# Tuning a minibinder against a family I36 peptidase inhibitor

Our target is a Streptomycetaceae protein from peptidase inhibitor family I36, and the sequence we use may be a single domain of it.

The target sequence: MRTSHKFGLAASAVVLGLAGTLTTTASAQPQVAAAPSDCPKYYFCGYKQANFKVLAFKFKDCYLQEIPDGLNGGGSWYNNQSAGTKARMYDKNKRLIYTTPGAPSSDARADWRPVWYVDAC

Our starting minibinder, 67 residues long: QLSEAVEKASQAQGYMEMLAEAIELREAGAPEEEIRAVLQKYREESGVPMTEEEFEAFVRYILEETQ

Predicted structure:
Amino acid sequence: MRTSHKFGLAASAVVLGLAGTLTTTASAQPQVAAAPSDCPKYYFCGYKQANFKVLAFKFKDCYLQEIPDGLNGGGSWYNNQSAGTKARMYDKNKRLIYTTPGAPSSDARADWRPVWYVDAC
Amino acid sequence: QLSEAVEKASQAQGYMEMLAEAIELREAGAPEEEIRAVLQKYREESGVPMTEEEFEAFVRYILEETQ
Repeated sequence: MRTSHKFGLAASAVVLGLAGTLTTTASAQPQVAAAPSDCPKYYFCGYKQANFKVLAFKFKDCYLQEIPDGLNGGGSWYNNQSAGTKARMYDKNKRLIYTTPGAPSSDARADWRPVWYVDAC
Repeated sequence: QLSEAVEKASQAQGYMEMLAEAIELREAGAPEEEIRAVLQKYREESGVPMTEEEFEAFVRYILEETQ
């Protein structure tokens, strides 16, 4: 009789505490890398090299801005703007050629060759 | 509608690399069939749900913008 209260009861109480965690849809959204230290919040940042190396521009305004020279091939971008904000990329004739996923989003291996303008929104 | 086709196609990974490859082929004078094959491969591998009309608008954008 003196060993029966050692068990059982403590184990059953722990299980009920997990019910509240079912409201989180774990891993439903793709996780993006943490923002590079040279891409401030509220900016869309373009890089000359893959994997967010060699910052070339950072834009935050909602109008077409010409990207700088030197973006002639492989690179990357990070969208650190307000949640859900998309950036849009345009060719030399100012026609839309790419719309990013909403922030936060990134592409560690992009190709800048067709891109002449970016509208950060 | 081209803008809708671009937005749908843009939702998958590898879009910018595919777009650059297709445009490079066109600038090199590659036949339409080769350029279309690049776009079709992307469509199939990405799983983006494009209608036939959206895909053809995208193909025409690539071919006409660069003529």

The site combines strands and loops. The target's strands supply Met89, Ile97, Tyr98 and Thr99, while its loops bring Trp112, Pro101, Pro114 and charged residues such as Asp91, Arg95, Arg109 and Arg113.

Every structure and outcome here is computed, and none is measured. We follow a ranked series of variants, each made from and compared with the best so far, which I call the current lead.

## Around the binder's first helix

Design 1 makes the edit Gln13Pro, in the loop after helix 1, and predicted affinity is about unchanged. Proline restricts the backbone, but neither version has a reliable placement on the target, so we have no contacts to interpret. The starting design remains the current lead.

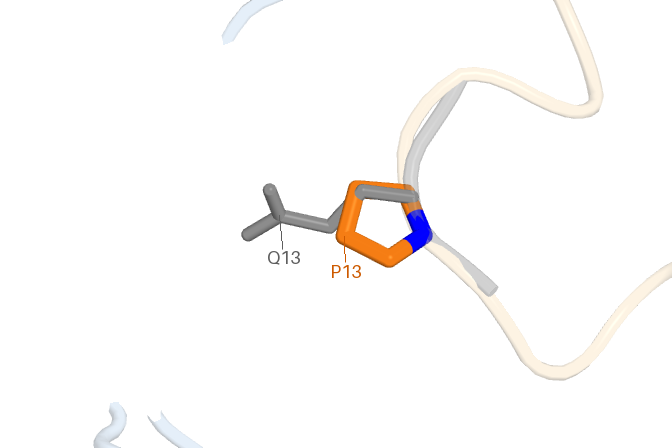
Gln13Pro, with the old binder laid onto the new pose, the old side chain gray and the new one orange; target residues, blue in these close-ups, are too distant to appear here. Here and below, any dashes link polar atoms that lie close in one sampled model; the description keeps to bonds found in a majority of the models.

Design 2 combines Glu7His in helix 1 with Ile23Glu in helix 2, and predicted affinity decreases. One edit removes a negative charge, and the other puts one in place of a hydrophobic side chain. The binder's position is still uncertain, so contacts cannot explain the result. We keep neither edit.

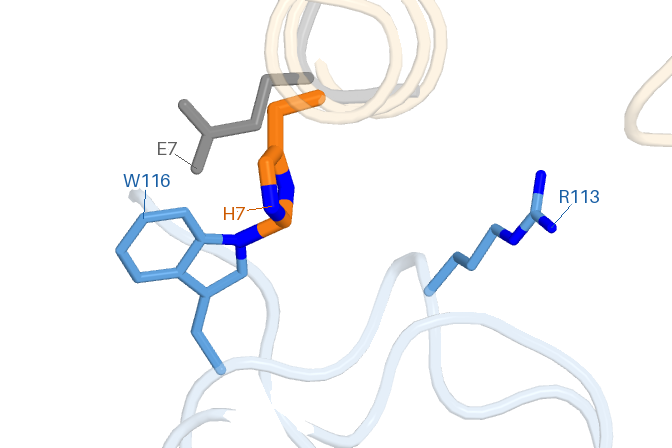
Glu7His with target Arg113 and Trp116, the old binder laid onto the new pose.

Design 3 carries Ser10Gln in helix 1 and gives a predicted gain. The binder now settles into a definite pose, where Gln10 rests against target Tyr98 and Thr99 and hydrogen-bonds to the backbone of Thr99. Glutamine is longer than serine, and its amide plausibly reaches a strand backbone that the short hydroxyl cannot. This becomes the current lead.

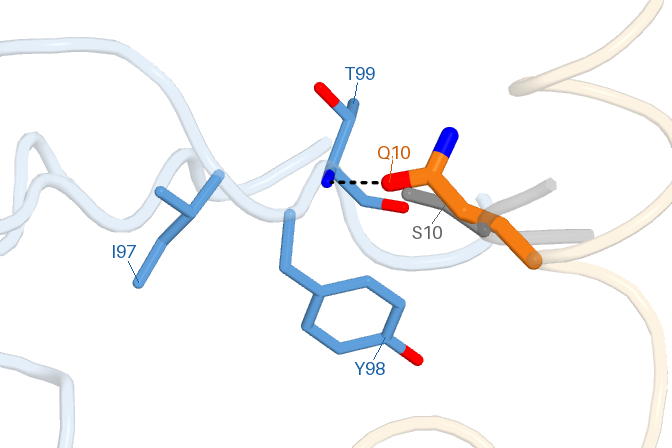
Ser10Gln with target Ile97, Tyr98 and Thr99.

## The target's charged loops and the Tyr98 strand

In design 4, Glu24Ala in helix 2 and Glu65Leu in helix 4 increase predicted affinity. Binder Glu24 has a salt bridge with target Arg113, which alanine only grazes. Binder Glu65 has no consistent partner, whereas leucine lies against target Arg95 and Ile97 and hydrogen-bonds to Arg95 through its own backbone. Leucine seems well suited to isoleucine and the hydrocarbon stem of arginine.

Other contacts shift too. Binder Gln13 gains a hydrogen bond to the backbone of target Ser106 and contact with Asp107, while binder Tyr61 loses its bond to the backbone of target Leu96. Binder Glu64 gives up a salt bridge with target Arg95, but also escapes the like charge of Asp91. We cannot divide the credit, and both edits pass into the current lead.

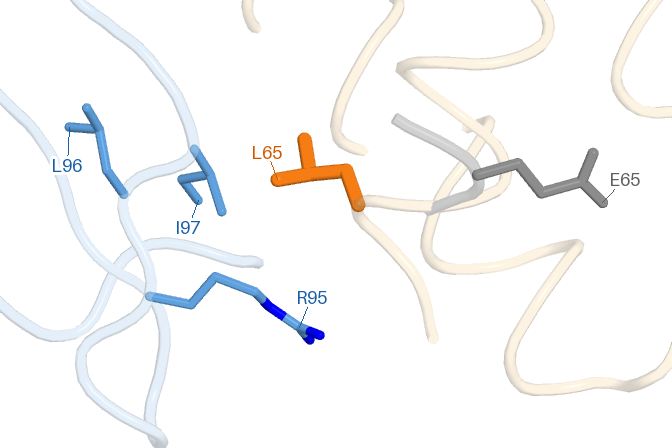
Glu65Leu with target Arg95, Leu96 and Ile97, the old binder laid onto the new pose.

Design 5 tries Gln13Pro on this background, and predicted affinity holds roughly level. The hydrogen bond to target Ser106 disappears, and proline only brushes Asp107. Apparently these loop contacts contribute little. The current lead keeps its glutamine.

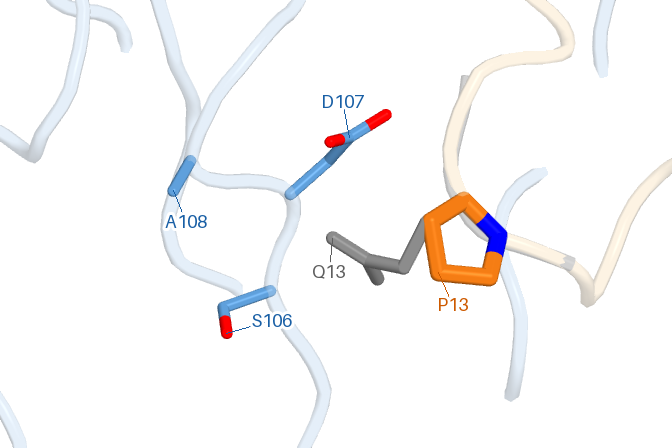
Gln13Pro with target Ser106, Asp107 and Ala108.

Design 6, Gln10Gly, brings a large predicted loss. The binder's backbone still hydrogen-bonds to target Tyr98, but the side-chain packing there is gone. That suggests the side chain itself matters, although glycine may also loosen helix 1. Gln10 stays.

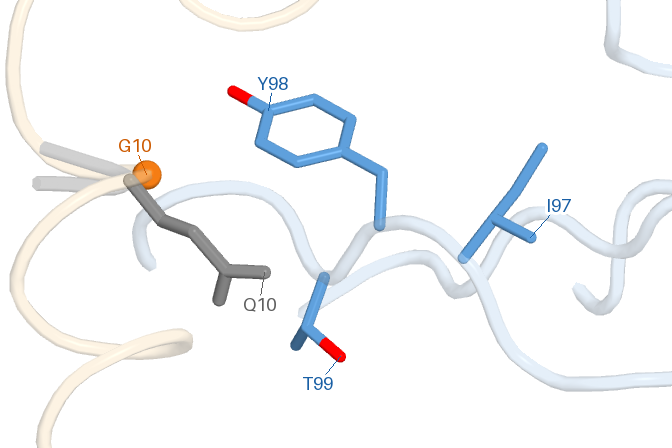
Gln10Gly with target Ile97, Tyr98 and Thr99.

Design 7 pairs Gly14Tyr in the loop with Thr66Asp in helix 4, and predicted affinity decreases sharply. In the current lead, the Gly14 backbone hydrogen-bonds to target Asp107, and Thr66 just reaches target Arg95. The variant has no dependable pose. Tyrosine may crowd a turn that suits glycine, or aspartate may be repelled by target Asp91. Both edits are dropped.

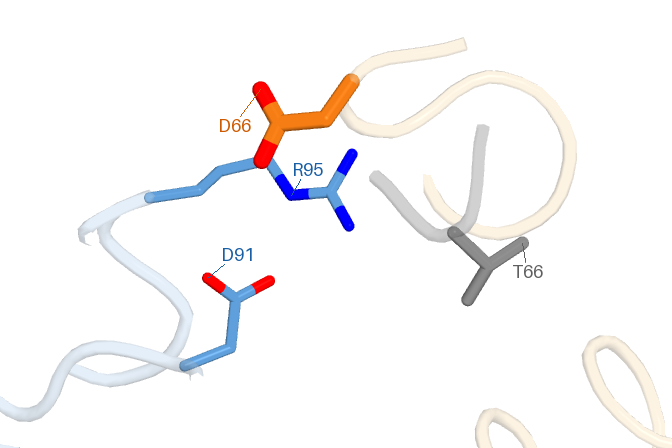
Thr66Asp with target Asp91 and Arg95, the variant laid onto the earlier pose.

Design 8 makes Glu17Ile and Ile23Val, both in helix 2, for a large predicted gain. Binder Glu17 lies against target Arg109 and Ala110, and isoleucine keeps only the Arg109 contact. Binder Ile23 packs against target Pro114, which the shorter valine hardly reaches. Binder Gln13 also loses its contacts with target Ser106 and Asp107.

So the contacts alone do not explain this result. Perhaps isoleucine covers the stem of Arg109 without the cost of stripping water from a carboxylate, but neither edit is tested alone. We carry both into the current lead.

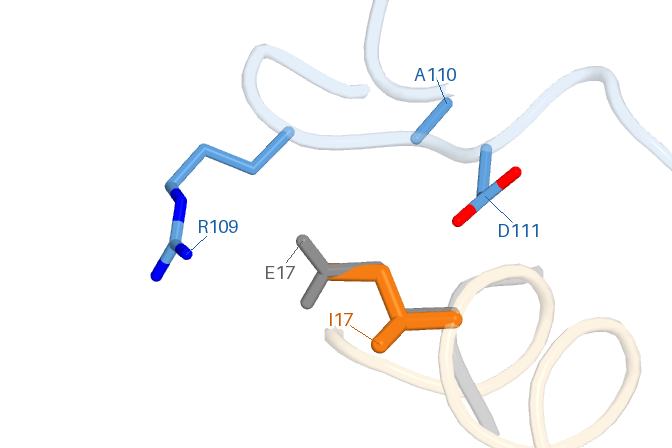
Glu17Ile with target Arg109, Ala110 and Asp111.

## Where helices 2 and 4 meet the target

With Met16Gly in helix 2, design 9 shows a steep decrease in predicted affinity. Binder Met16 nestles among target Met89, Tyr98, Ala110 and Trp112, and with glycine the binder has no clear placement. The edit probably empties a hydrophobic pocket and may weaken the helix as well. We retain methionine.

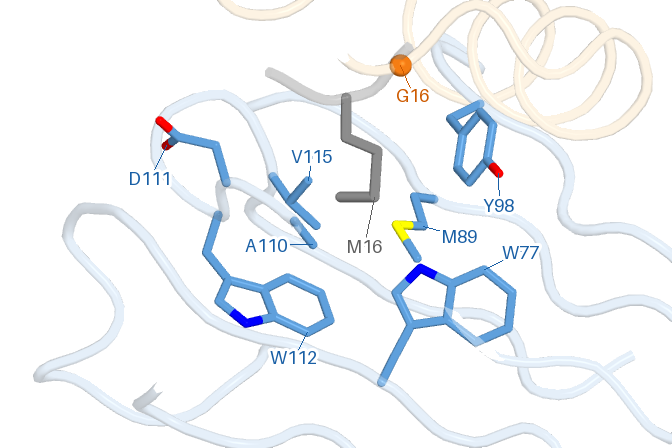
Met16Gly with target residues including Met89, Tyr98, Ala110 and Trp112.

Design 10 joins Leu19Gly in helix 2 to Leu65Gln in helix 4, and the predicted loss is large. Binder Leu19 normally sits against target Ile97 and Pro114, while binder Leu65 meets Ile97 and Arg95. The variant's pose is uncertain. Both edits take nonpolar surface away from Ile97, a plausible shared cause, and neither is kept.

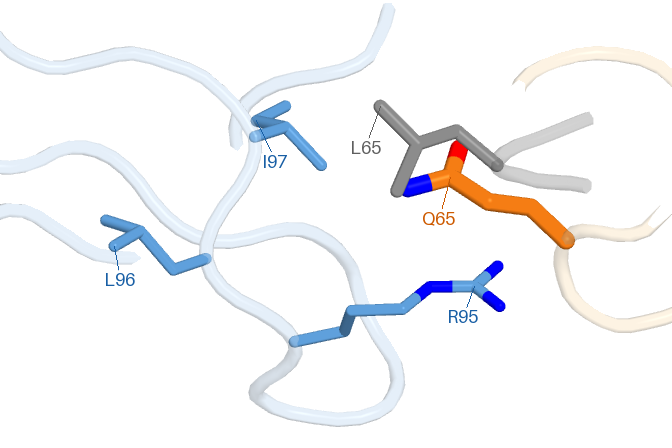
Leu65Gln with target Arg95, Leu96 and Ile97, the variant laid onto the earlier pose.

In design 11, Tyr15Asp and Ala20Leu, both in helix 2, greatly decrease predicted affinity. Before the edits, binder Tyr15 leans on target Tyr98, and binder Ala20 fits against target Asp111 and Pro114. Afterward, no convincing pose emerges. Aspartate may be a poor substitute for a ring, or leucine may be too big for alanine's space. The current lead stands.

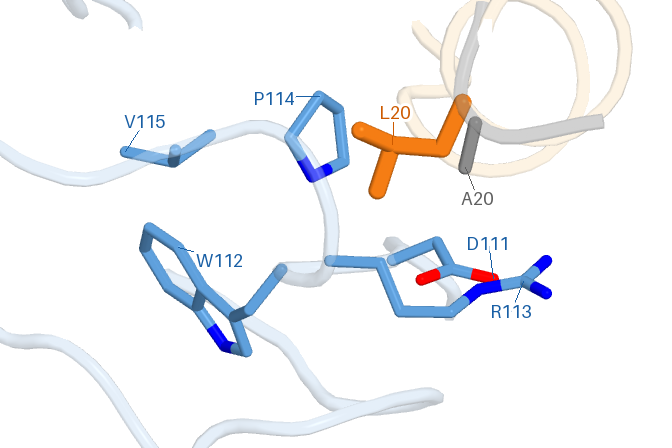
Ala20Leu with the target loop from Asp111 to Val115, the variant laid onto the earlier pose.

Design 12 introduces Leu19Asp and Leu65Tyr, with a heavy predicted loss. The leucines' packing around target Ile97 gives way to an unresolved pose. A charge beside Ile97 and Pro114 is likely costly, and tyrosine may fit poorly beside Arg95. We cannot separate these effects, and we keep the leucines.

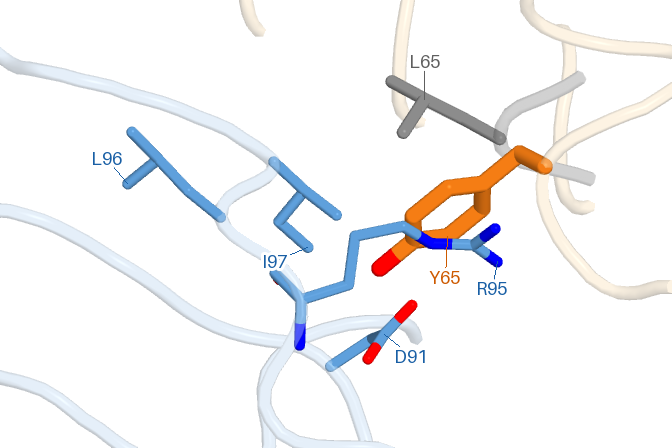
Leu65Tyr with target Asp91, Arg95, Leu96 and Ile97, the variant laid onto the earlier pose.

For design 13, the edits are Met16Phe and, in helix 4, Glu64Tyr, and predicted affinity decreases steeply. The current lead has Met16 in its pocket and the Glu64 backbone hydrogen-bonded to target Arg95, but the variant cannot be placed reliably. A rigid ring may not fit where flexible methionine does, although the edit at 64 could also be responsible. We set both aside.

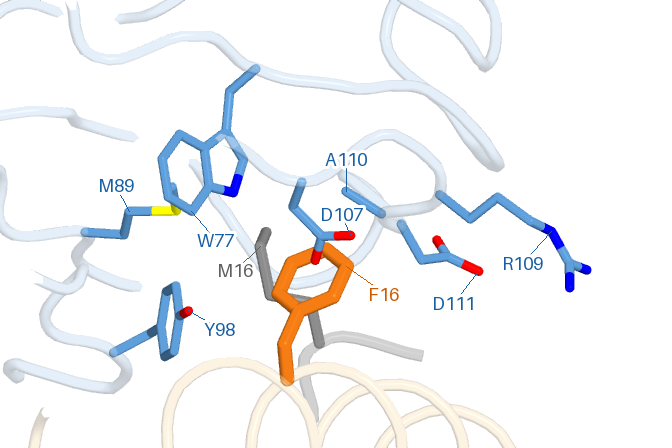
Met16Phe with target residues including Trp77, Met89, Tyr98 and Ala110, the variant laid onto the earlier pose.

## Along the target from Arg95 to Pro101

Design 14 has the single edit Tyr15Phe and shows a large predicted loss. Binder Tyr15 packs against target Tyr98, and although phenylalanine preserves the ring, the pose becomes uncertain. Only a hydroxyl is removed, and it has no identified hydrogen bond to the target, so the contacts leave this unexplained. Tyrosine stays.

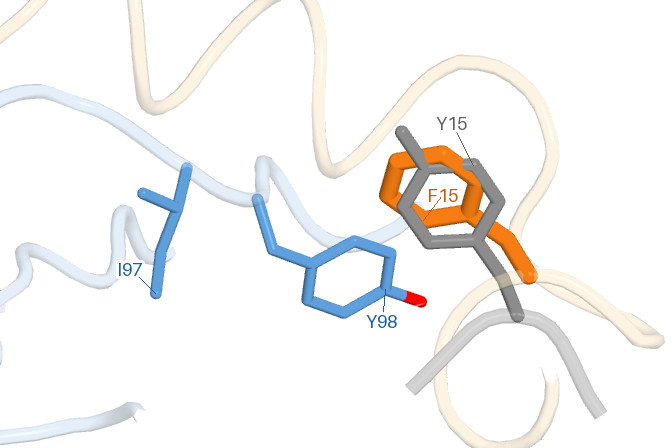
Tyr15Phe with target Ile97 and Tyr98, the variant laid onto the earlier pose.

Design 15 combines Gln11Phe in helix 1 with Leu65Met, and predicted affinity decreases greatly. Binder Gln11 rests on target Pro101, and binder Leu65 on Arg95 and Ile97, whereas the variant finds no settled position. Both replacements are hydrophobic, so that property alone seems insufficient, though either edit could be the cause. Neither goes forward.

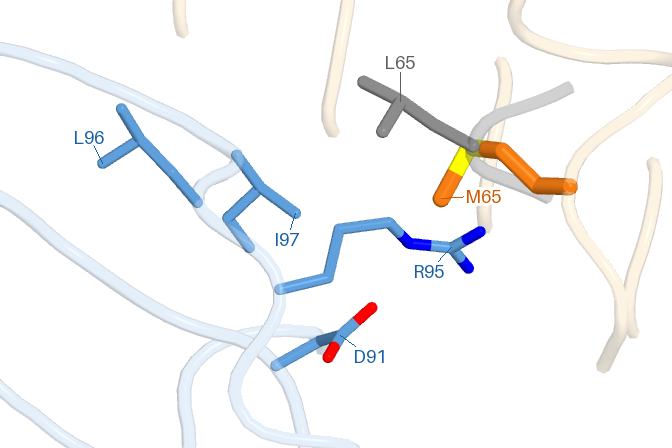
Leu65Met with target Asp91, Arg95, Leu96 and Ile97, the variant laid onto the earlier pose.

Gln10Ser and Ile17Met give design 16 a large predicted loss. Here we still have a pose to read. Binder Met17 touches target Ala110 as well as Arg109. Binder Ser10 still meets target Tyr98, but the hydrogen bonds to Tyr98 and the Thr99 backbone are gone. Design 3 makes serine the likelier cause, without clearing methionine. The current lead is unchanged.

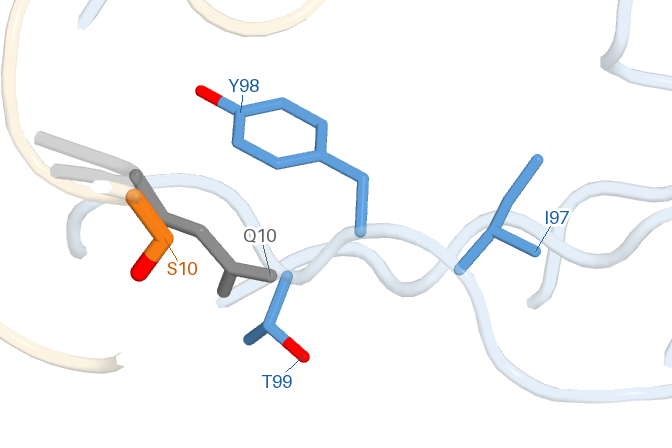
Gln10Ser with target Ile97, Tyr98 and Thr99.

Design 17 makes Leu19Ile and, in helix 4, Tyr61Gly, and predicted affinity decreases sharply. Binder Leu19 covers target Ile97 and Pro114, while binder Tyr61 only skims Leu96 and Ile97. After the edits, placement is unreliable. Isoleucine's branching near the backbone may spoil the fit, or glycine may undermine the binder's own fold. We adopt neither.

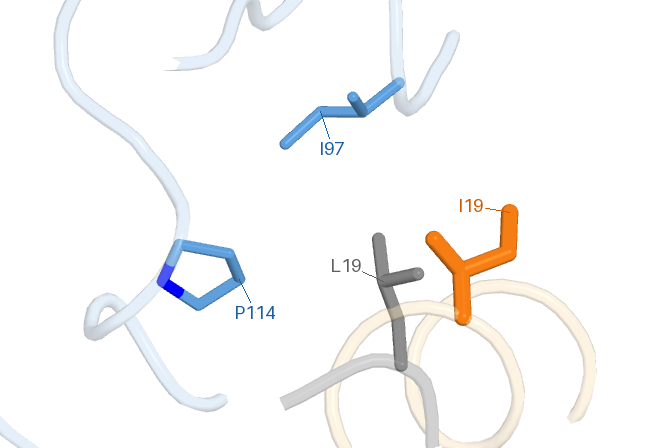
Leu19Ile with target Ile97 and Pro114, the variant laid onto the earlier pose.

Design 18 carries Gln10Asn and Met16Val, and the result is a large predicted loss, with no trustworthy pose. Each edit keeps the general chemistry but shortens the side chain. Asparagine may fall short of the target's Thr99 backbone, and valine may underfill the pocket by Met89 and Trp112. Both are left behind.

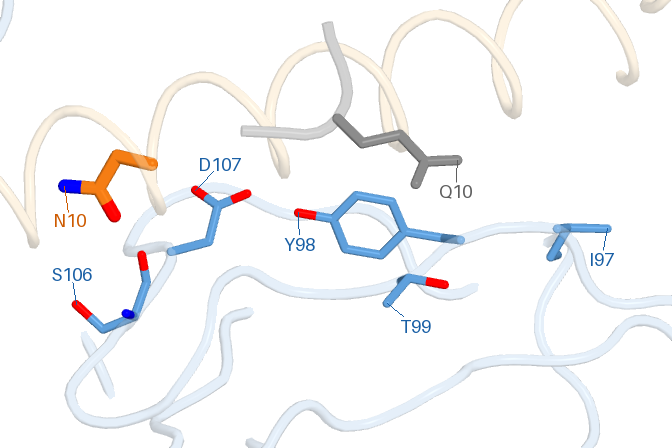
Gln10Asn with target residues including Ile97, Tyr98 and Thr99, the variant laid onto the earlier pose.

## The interface as a whole

The best overall is design 8, which carries Ser10Gln, Glu17Ile, Ile23Val, Glu24Ala and Glu65Leu. It shows a large predicted gain over the start, and its interface is modelled with confidence.

Its sequence: QLSEAVEKAQQAQGYMIMLAEAVALREAGAPEEEIRAVLQKYREESGVPMTEEEFEAFVRYILELTQ

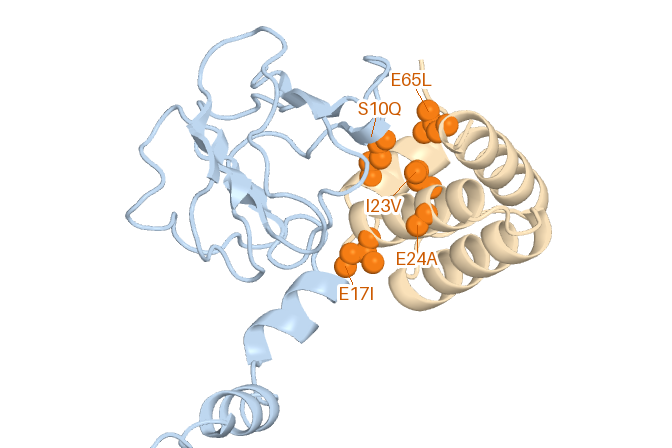
The whole final complex, with the target pale blue, the binder pale orange and side chains that differ from the start as orange spheres.

So what does this target want from a binder? On helix 1, the predictions favor glutamine at position 10, long enough to lie against target Tyr98 and bond to the Thr99 backbone. It is the only predicted gain we can assign to a single edit. Beside it, Gln11 meets target Pro101.

On helix 2, they favor tyrosine at 15 against target Tyr98 and methionine at 16 in the hydrophobic pocket, each supported by a single-edit variant. Paired edits suggest isoleucine at 17 against target Arg109, small alanine at 20 by target Pro114, and leucines at 19 and, on helix 4, at 65 around target Ile97. The binder's backbone at 64 and 65 holds target Arg95, while its contacts at 13 and salt bridge at 24 appear dispensable.

The predictions argue against cutting the packing side chains down to glycine, putting charge at 15 or 19, or adding bulk at 14 or 20, though much of that evidence comes from pairs. Even Tyr15Phe brings a large predicted loss, so they favor keeping the particular side chain at the central positions over swapping in a chemical relative.